# Side-chain swaps in an antibody Fv designed against Coenzyme PQQ synthesis protein

The target, Coenzyme PQQ synthesis protein from Actinomycetes or possibly one domain of it, has this sequence: MKIHSDRIAWQEIDGELVLLDLVSSSYLTTNQTGAFLAKLLQEEHTRDELASALVAEYEIDEAQAGADTDSFLSALSELDLLES

The starting binder is an antibody Fv: VH: EVQLVESGGGLVQPGGSLRLSCAASGFTFSKYSMNWVRQAPGKGLEWVGEIEVIDGGITTHYAESVKGRFTISRDDSKNSLYLQMNSLKTEDTAVYYCARAGYRYVGDIYLFDRNAPWGQGTTVTVSS VL: DIVMTQTPLSLSVTPGQPASISCKSSQSLRSSRGRIFLNWVLQKPGQSPQRLIYEISNRFSGVPDRFSGSGSGTDFTLKISRVEAEDVGVYYCMQDLSYLTFGQGTKLEIK

A model of the two together, with the target as the first chain:
């Protein structure tokens, strides 16, 4: 899975990752773990790869990393920002 | 582009009823909370109520001045917001606007729409 | 309910001069997620309200740079660096943390 690269402009503002949806002209911001996952999703990754990357980066347990990953992917899917 | 068009205003006697509509387009209507705001002649803006989209459904909230008399509803299949006004009083005379929330949360994602206009308004006159 | 109080209620400005409008909230406008829900709205004569500023200082699309917002806690300010004829109207501060409430409005006129 990967974020729609042809719809999104990326910018960092005040230490937060900001995404501009070029279709809707909406700004999107997210928390630290969401920003980390969004950067990875510029390239194709599986859900398990994303969760493992969170464990490695933030030294959190696998259950928390899995939950954070699933929540973030669900939010992107609701916004139609994931490539199927 | 986002558009909101109010309709259904008119002249009504005290104690009467009126139903306002707000037609929405240019966004996914079902995902957004909506508000009614009014402005009495020569006066400032006053919030009337909200129909809020929450996890697991919708909920409504009203200004104390209209609670028990006004009911907000929506029909997502028609992209329409409604305000049912009962037991109308002369102080309900105003231009009524619908307004969409300018932001929402999806999980930990904050979404903000830089182009969230208000409607043009519809006039309600309550007089004997 | 959160009460919003504006000063002044009326302002007459020579074209090209600055204008400043104060807004005070009865309580903090910071949400549990840390964002501050203070907005400014303009109603030009004969028009519906239009949004100017969100989250204290951020301009909506099409709003000129001469408009700027600032503030912290419960004290907020809208500034117009050089007033133009098209800026006439009534300015409202508005909170959207808990429903919507508006200041009384500040009528800006050109003298």
């Amino acid at each position: 899975m990967k974020i729609h690269s042809d719809r999104i402009a990326w910018q960092e503002i005040d230490g937060e990752l900001v995404l501009l949806d070029l279709v809707s002209s909406s700004y999107l911001t997210t928390n630290q773990t969401g920003a980390f996952l969004a950067k990875l999703l510029q390239e194709e990754h599986t859900r398990d790869e994303l969760a493992s990357a969170l464990v490695a980066e933030y030294e959190i347990d696998e259950a928390q990393a899995g939950a954070d990953t699933d929540s973030f992917l669900s939010a992107l899917s609701e916004l139609d920002l994931l490539e199927s | 582009e986002v558009q909101l068009v109010e309709s259904g205003g008119g002249l009504v006697q005290p104690g009467g009823s009126l139903r306002l509509s707000c037609a929405a387009s240019g966004f996914t209507f079902s995902k957004y909370s909506m508000n009614w705001v009014r402005q009495a002649p020569g006066k400032g803006l006053e919030w009337v109520g909200e129909i809020e989209v929450i996890d697991g459904g919708i909920t409504t909230h009203y200004a104390e001045s209209v609670k028990g008399r006004f009911t907000i509803s929506r029909d997502d299949s028609k992209n329409s917001l409604y305000l049912q006004m009962n037991s109308l009083k002369t102080e309900d005379t105003a231009v009524y606007y619908c307004a969409r929330a300018g932001y929402r949360y999806v999980g930990d994602i904050y979404l903000f729409d830089r182009n969230a206009p208000w409607g043009q308004g519809t006039t309600v006159t309550v007089s004997s | 309910d959160i009460v919003m109080t504006q000063t002044p209620l009326s302002l007459s400005v020579t074209p090209g001069q600055p204008a400043s409008i104060s807004c005070k909230s009865s309580q903090s406008l910071r949400s549990s997620r840390g964002r501050i829900f203070l907005n400014w709205v303009l109603q030009k004569p004969g028009q519906s309200p239009q949004r100017l500023i969100y989250e204290i200082s951020n301009r909506f699309s099409g709003v000129p740079d001469r408009f700027s917002g600032s503030g912290s806690g419960t004290d907020f300010t809208l500034k117009i660096s050089r007033v133009e004829a098209e800026d006439v109207g009534v300015y409202y501060c508005m909170q959207d943390l808990s429903y919507l409430t508006f200041g009384q409005g500040t009528k800006l006129e050109i003298k």

The site joins a strand of the target, Ser25 to Thr29, to a helical face bearing Phe72, Ala75, Leu76, Glu78 and Leu79, with the loop residues Thr30 and Asn31 alongside. Numbering is sequential along each chain and follows no antibody scheme. Binder residues are marked VH or VL, and unmarked residues belong to the target.

In the starting design, CDR-H3 makes most of the contacts. The backbones of VH Tyr110 and VH Phe112 pair with those of Thr29 and Tyr27, while VH Val106, VH Ile109 and VH Leu111 cover the largely nonpolar surface formed by Leu28 and the helix. VH Asp108 hydrogen-bonds to Thr30 and Asn31, and VH Arg114 to Tyr27. Outside this loop, VH Lys31 forms a salt bridge with Glu78, and VL Arg35 forms one with Glu16 while also hydrogen-bonding to Thr29.

Every structure and every change in binding described here is a prediction, not a measurement. Each mutant is made from, and ranked against, the baseline, meaning the best design up to that point.

## VH Leu111→Gln

The mutant carrying VH Leu111→Gln ranks higher than the starting design and becomes the baseline. Both side chains lie against Leu28 and Leu79, so the contacts do not explain the gain. Glutamine may suit this CDR-H3 position because its methylene groups preserve nonpolar contact while its amide tolerates water.

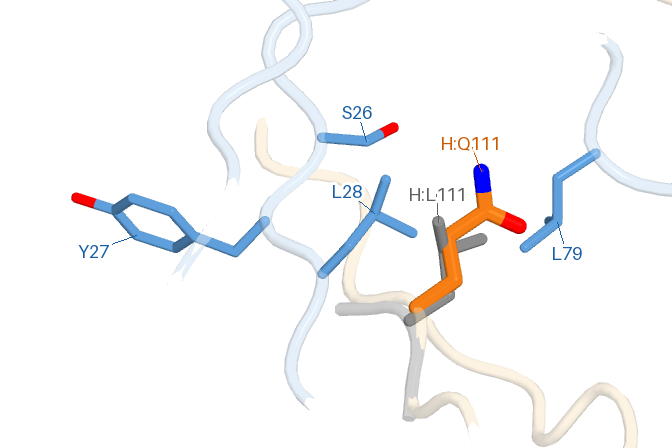
VH Leu111→Gln, with the old side chain in gray, the new one in orange, and target residues Ser26, Tyr27, Leu28 and Leu79 in blue. Here and below, any dashes link polar atoms that lie close in one sampled model; the text goes by what most predictions agree on, which may be fewer bonds.

## VH Arg114→Leu

With VH Arg114→Leu the design ranks higher, and the swap is carried forward. Arginine at this CDR-H3 position pairs its backbone with Ser25, and both touches and hydrogen-bonds to Tyr27. Leucine gives up the bond to Tyr27 but keeps the backbone pairing and lies along Ser25, Ser26 and Tyr27. A branched nonpolar side chain fitted against the strand thus appears to be worth more than the polar bond.

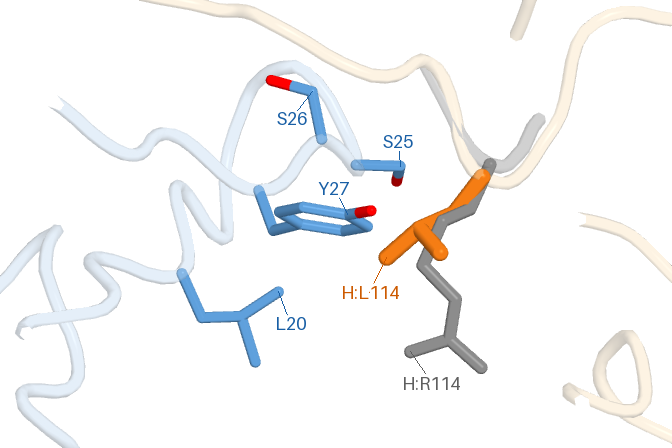
VH Arg114→Leu beside target residues Leu20, Ser25, Ser26 and Tyr27.

## VL Tyr54→Phe

The framework swap VL Tyr54→Phe ranks lower, so tyrosine stays. The tyrosine rests against Tyr27, whereas phenylalanine makes no lasting contact with the target, and the hydrogen bond from VL Arg35 to Thr29 also disappears. The two side chains differ only by a hydroxyl, which may help to position this part of VL against the strand.

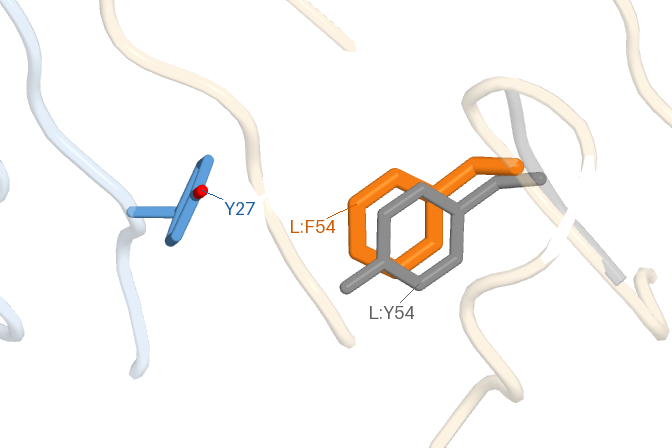
VL Tyr54→Phe and the target's Tyr27.

## VH Tyr110→Phe/VH Phe112→Gln/VL Ser31→Asp

Together, VH Tyr110→Phe/VH Phe112→Gln/VL Ser31→Asp rank higher, and all three enter the baseline. Both CDR-H3 positions lose their packing against Tyr27 but retain their backbone bonds, VH Phe110 with Thr29 and VH Gln112 with Tyr27. VL position 31, in CDR-L1, has no stable target contact before or after. No new interaction accounts for the gain, and it cannot be assigned to any one swap.

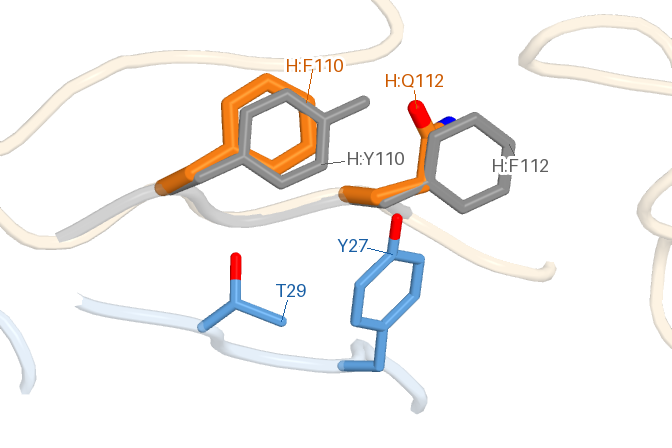
VH Tyr110→Phe/VH Phe112→Gln with target residues Tyr27 and Thr29.

## VL Tyr99→Gly

VL Tyr99→Gly leaves the ranking about where it was and is not adopted. Neither residue at this CDR-L3 position engages the target consistently, which probably explains why an entire aromatic side chain can go with so little effect.

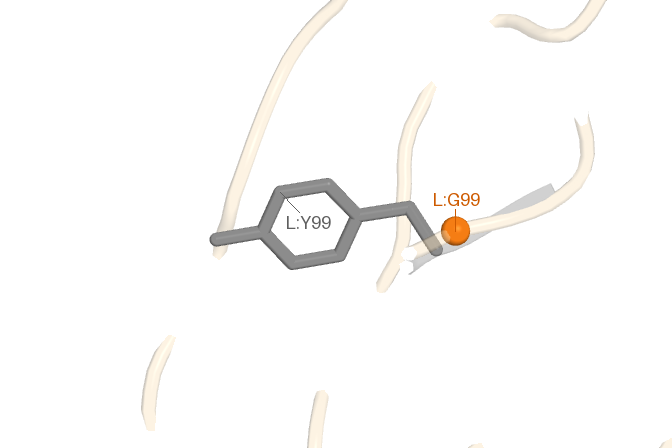
VL Tyr99→Gly, with no target residue near enough to be drawn.

## VL Ser98→Arg

The VL Ser98→Arg mutant ranks roughly level with the baseline, which is retained. Serine at this neighbouring CDR-L3 position has no regular partner on the target, and the longer arginine finds none either. The added positive charge seems to have nothing to act on.

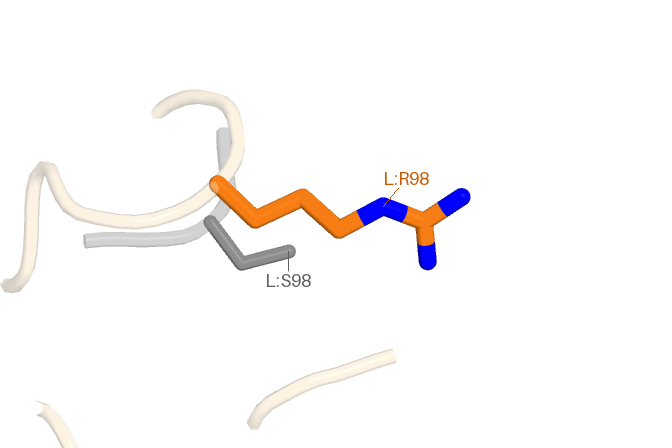
VL Ser98→Arg, too far from the target for any of its residues to appear.

## VH Gln112→Trp/VH Leu114→Ser/VL Arg35→Thr

The combination VH Gln112→Trp/VH Leu114→Ser/VL Arg35→Thr ranks far lower and is discarded. VH Trp112 keeps the backbone pairing with Tyr27 but gains nothing from its large ring. VH Ser114 keeps its own pairing and adds a hydrogen bond to the Ser25 backbone, yet its packing shrinks to Tyr27 alone. In CDR-L1, VL Thr35 loses the bond that arginine makes to Thr29. Thinner coverage of the strand is a plausible cause, although the three effects cannot be separated.

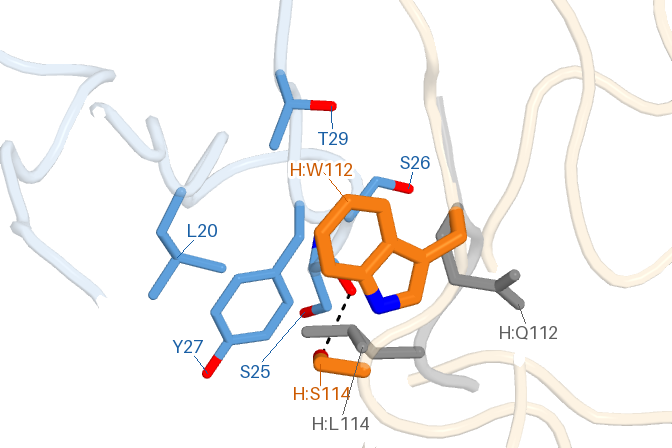
VH Gln112→Trp/VH Leu114→Ser among target residues Leu20, Ser25, Ser26, Tyr27 and Thr29.

## VH Val106→Tyr/VH Asp108→Ile/VH Phe110→Tyr

With VH Val106→Tyr/VH Asp108→Ile/VH Phe110→Tyr, the design ranks far lower, and the baseline stands. VH Tyr106 meets the same helix residues as valine (Ala75, Glu78 and Leu79), and VH Tyr110 still pairs with Thr29. VH Ile108 retains the backbone bond to Thr30 and reaches Phe72, but now touches Asn31 without hydrogen-bonding to it. The baseline's salt bridge between VH Arg104 and Glu78 is also lost. These polar losses may outweigh the added nonpolar contact, though no single swap can be blamed.

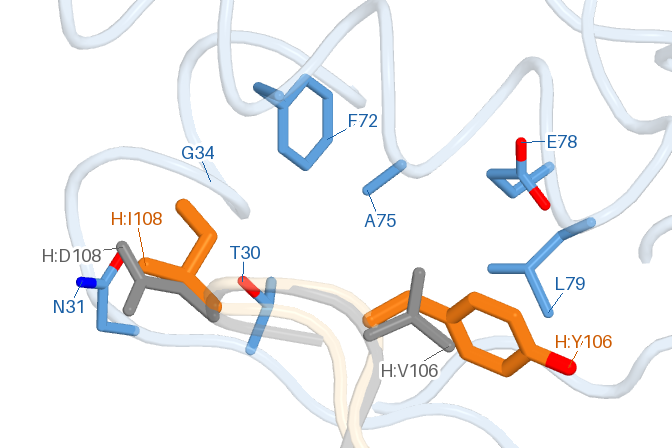
VH Val106→Tyr/VH Asp108→Ile with target residues including Thr30, Asn31, Phe72, Ala75, Glu78 and Leu79.

## VH Ile109→Tyr

On its own, VH Ile109→Tyr ranks far lower, so isoleucine is kept. Isoleucine sits between strand and helix in a hydrophobic pocket lined by Leu28, Phe72, Ala75, Leu76 and Leu79. Tyrosine loses Leu76 and Leu79 and extends instead to Thr30, Gly34 and Ser71, while the adjacent VH Asp108 loses its hold on both Thr30 and Asn31. The long, polar-tipped ring probably fits the pocket poorly and displaces its neighbour in the loop.

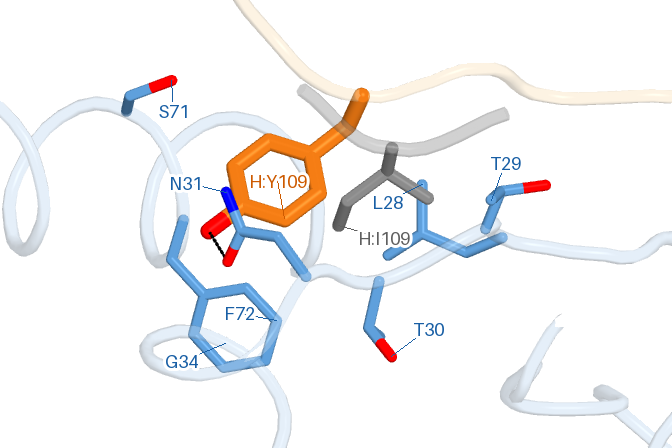
VH Ile109→Tyr with target residues Leu28 to Asn31, Gly34, Ser71 and Phe72.

## VH Asp108→Tyr/VH Ile109→Val/VH Phe110→Tyr

The mutant VH Asp108→Tyr/VH Ile109→Val/VH Phe110→Tyr ranks far below the baseline and is set aside. VH Tyr108 still touches Asn31 but lacks the hydrogen bonds to it and to Thr30. VH Val109, one carbon smaller than isoleucine, stays in the pocket without reaching Leu76, and VH Tyr110 preserves the pairing with Thr29. Lost polar bonds and a less completely filled pocket could each contribute.

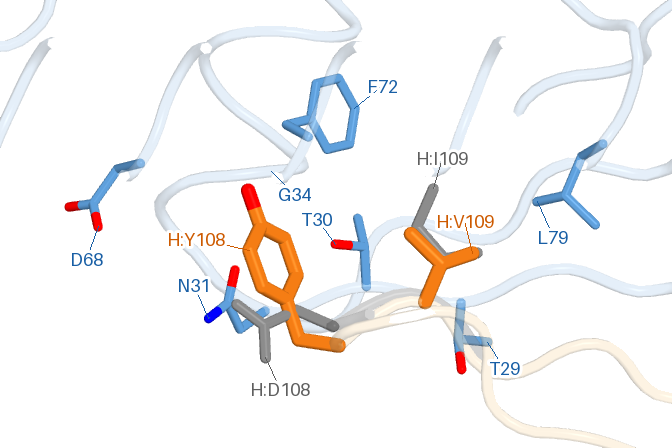
VH Asp108→Tyr/VH Ile109→Val near target residues including Thr30, Asn31, Phe72 and Leu79.

## VH Lys31→His

The ranking is essentially unchanged by VH Lys31→His, and lysine remains. In the baseline, this CDR-H1 lysine hydrogen-bonds to the backbone of Glu78, a residue that histidine only grazes. The bond therefore seems to add little to predicted binding, as is common for polar contacts that compete with water.

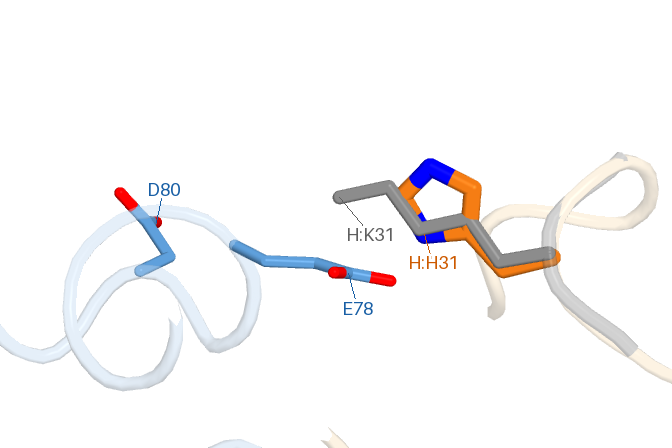
VH Lys31→His beside target residues Glu78 and Asp80.

## VH Phe110→Met

VH Phe110→Met ranks lower and is not carried forward. Both residues make the same backbone bond with Thr29, so the direct contacts leave the decline unexplained. One possibility is that a rigid ring supports the conformation of CDR-H3 better than a flexible chain does.

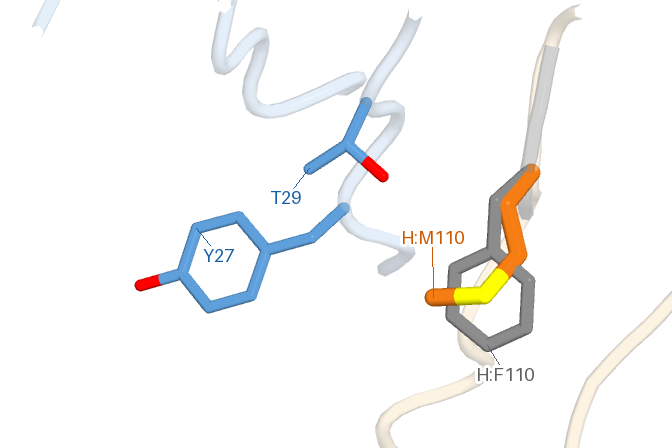
VH Phe110→Met with target residues Tyr27 and Thr29.

## VH Leu114→Ile

After VH Leu114→Ile the design ranks about the same, and the baseline keeps leucine. Isoleucine maintains the backbone pairing with Ser25 and lies against Ser25 and Tyr27, giving up only Ser26. The position appears to accept either branching pattern in a nonpolar side chain of this size.

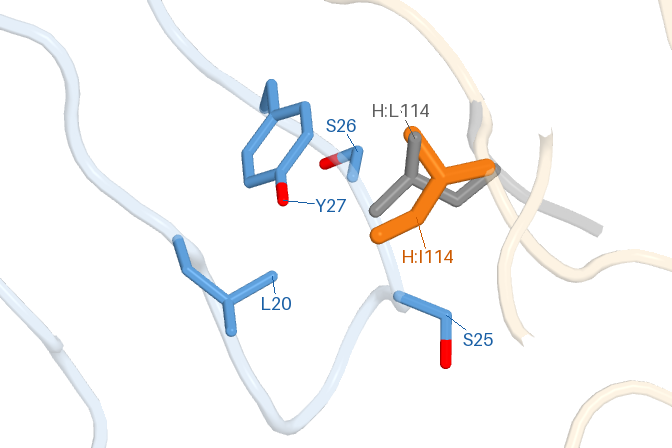
VH Leu114→Ile alongside target residues Leu20, Ser25, Ser26 and Tyr27.

## VH Ile109→Gln/VH Gln111→Phe/VH Asn115→Gln

Combining VH Ile109→Gln/VH Gln111→Phe/VH Asn115→Gln gives a mutant that ranks far lower and is dropped. In the baseline, VH Ile109 fills the hydrophobic pocket, VH Gln111 now hydrogen-bonds to Ser26 while lying against it and Leu28, and VH Asn115 just brushes Ser25. The mutant cannot be placed reliably on the target, so its contacts are unknown. Burying an amide in the pocket and removing the partner of Ser26 are both plausible costs, but neither is tested alone.

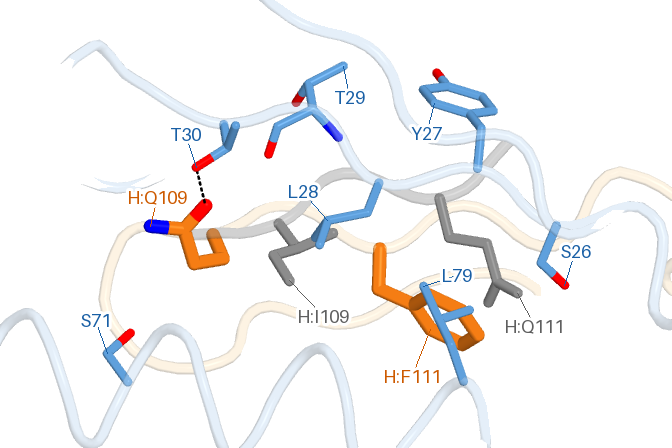
VH Ile109→Gln/VH Gln111→Phe with target residues Ser26 to Thr30, Ser71 and Leu79.

## VH Gln111→Glu/VH Gln112→Ile/VL Ile36→Thr

The set VH Gln111→Glu/VH Gln112→Ile/VL Ile36→Thr ranks lower, leaving the baseline in place. VH Glu111 keeps the bond to Ser26 and the contact with Leu28, and also reaches Leu79. VH Ile112 adds packing against Tyr27 to its backbone bond, while VL position 36, in CDR-L1, has no persistent target contact in either form. The contacts therefore do not account for the decline. A charge beside the target's leucines may be unfavorable, but either of the other swaps could be responsible.

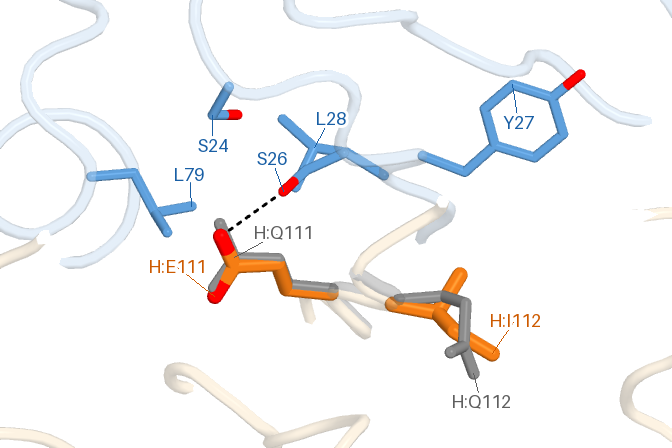
VH Gln111→Glu/VH Gln112→Ile with target residues Ser24, Ser26, Tyr27, Leu28 and Leu79.

## VH Phe110→Val

With VH Phe110→Val the design ranks lower, and phenylalanine stays. The backbone bond with Thr29 survives, but contacts elsewhere do not: VH Lys31 loses its bond to Glu78, VL Arg35 its bond to Thr29, and VH Leu114 its contact with Ser26. Such scattered losses suggest that this side chain influences how the Fv as a whole sits on the target.

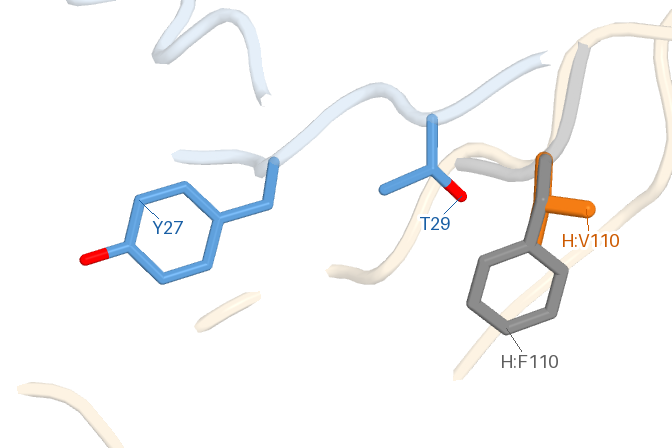
VH Phe110→Val next to target residues Tyr27 and Thr29.

## VH Phe110→Ala

The VH Phe110→Ala mutant ranks far lower and is not kept. Alanine still pairs with Thr29, and the only contact lost is that of VH Leu114 with Ser26, which seems too little to explain so large a fall. Since methionine and valine cost less than alanine, bulk at this position probably helps to hold the loop in shape.

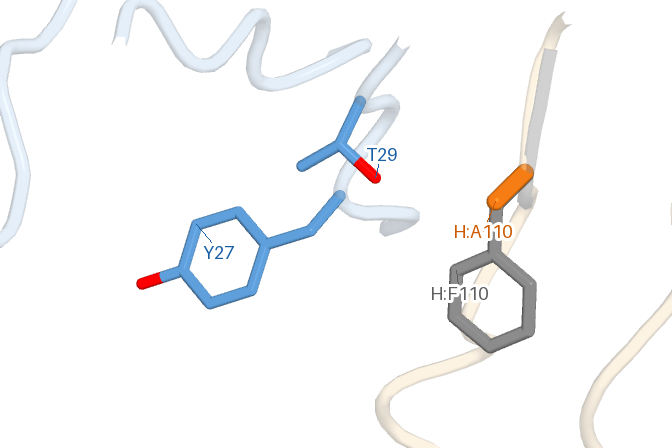
VH Phe110→Ala with the target's Tyr27 and Thr29.

## The final design and what the target favors

The best design overall carries VH Tyr110→Phe/VH Leu111→Gln/VH Phe112→Gln/VH Arg114→Leu/VL Ser31→Asp. It ranks far higher than the starting design, and its interface is predicted with confidence.

Its sequence is: VH: EVQLVESGGGLVQPGGSLRLSCAASGFTFSKYSMNWVRQAPGKGLEWVGEIEVIDGGITTHYAESVKGRFTISRDDSKNSLYLQMNSLKTEDTAVYYCARAGYRYVGDIFQQDLNAPWGQGTTVTVSS VL: DIVMTQTPLSLSVTPGQPASISCKSSQSLRDSRGRIFLNWVLQKPGQSPQRLIYEISNRFSGVPDRFSGSGSGTDFTLKISRVEAEDVGVYYCMQDLSYLTFGQGTKLEIK

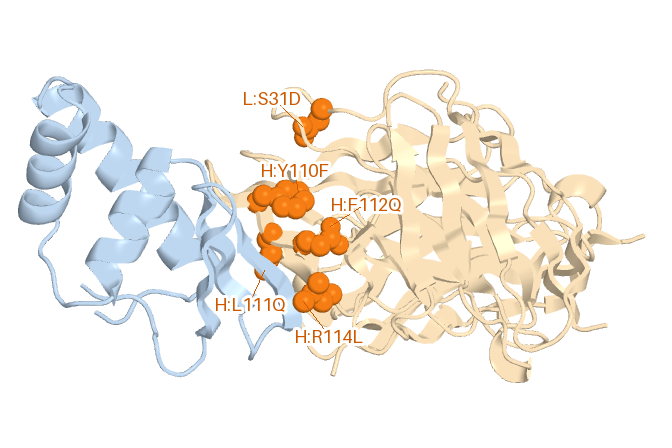
The whole final complex, with the target in pale blue, the binder in pale orange, and side chains that differ from the start as orange spheres.

The predictions favor a CDR-H3 that runs along the target strand, pairing the backbone of VH positions 110, 112 and 114 with Thr29, Tyr27 and Ser25, while VH Ile109 fills the pocket between Leu28 and the helix. VH position 110 does best with a bulky aromatic residue, even though phenylalanine there meets the target only through its backbone. VH position 111 favors neutral glutamine over leucine beside Ser26 and Leu28, and VH position 114 favors leucine or isoleucine against Tyr27. VL Tyr54 is preferred with its hydroxyl intact.

Other preferences are less certain, because these positions change only in combination. The best design has VH Val106 on the helix, VH Asp108 bonded to Thr30 and Asn31, glutamine at VH position 112, and VL Arg35 bonded to Thr29. It also has the salt bridge from VH Arg104 to Glu78, which no swap tests directly.

The predictions most clearly disfavor tyrosine at VH position 109 and alanine at VH position 110, with methionine and valine at the latter also falling short. Mutants that put glutamine or valine in the pocket, or remove the hydrogen bond of VH Asp108 to Asn31, rank far lower too, though always alongside other swaps. The swaps tried at VH position 31 and VL positions 98 and 99 make little difference to predicted binding.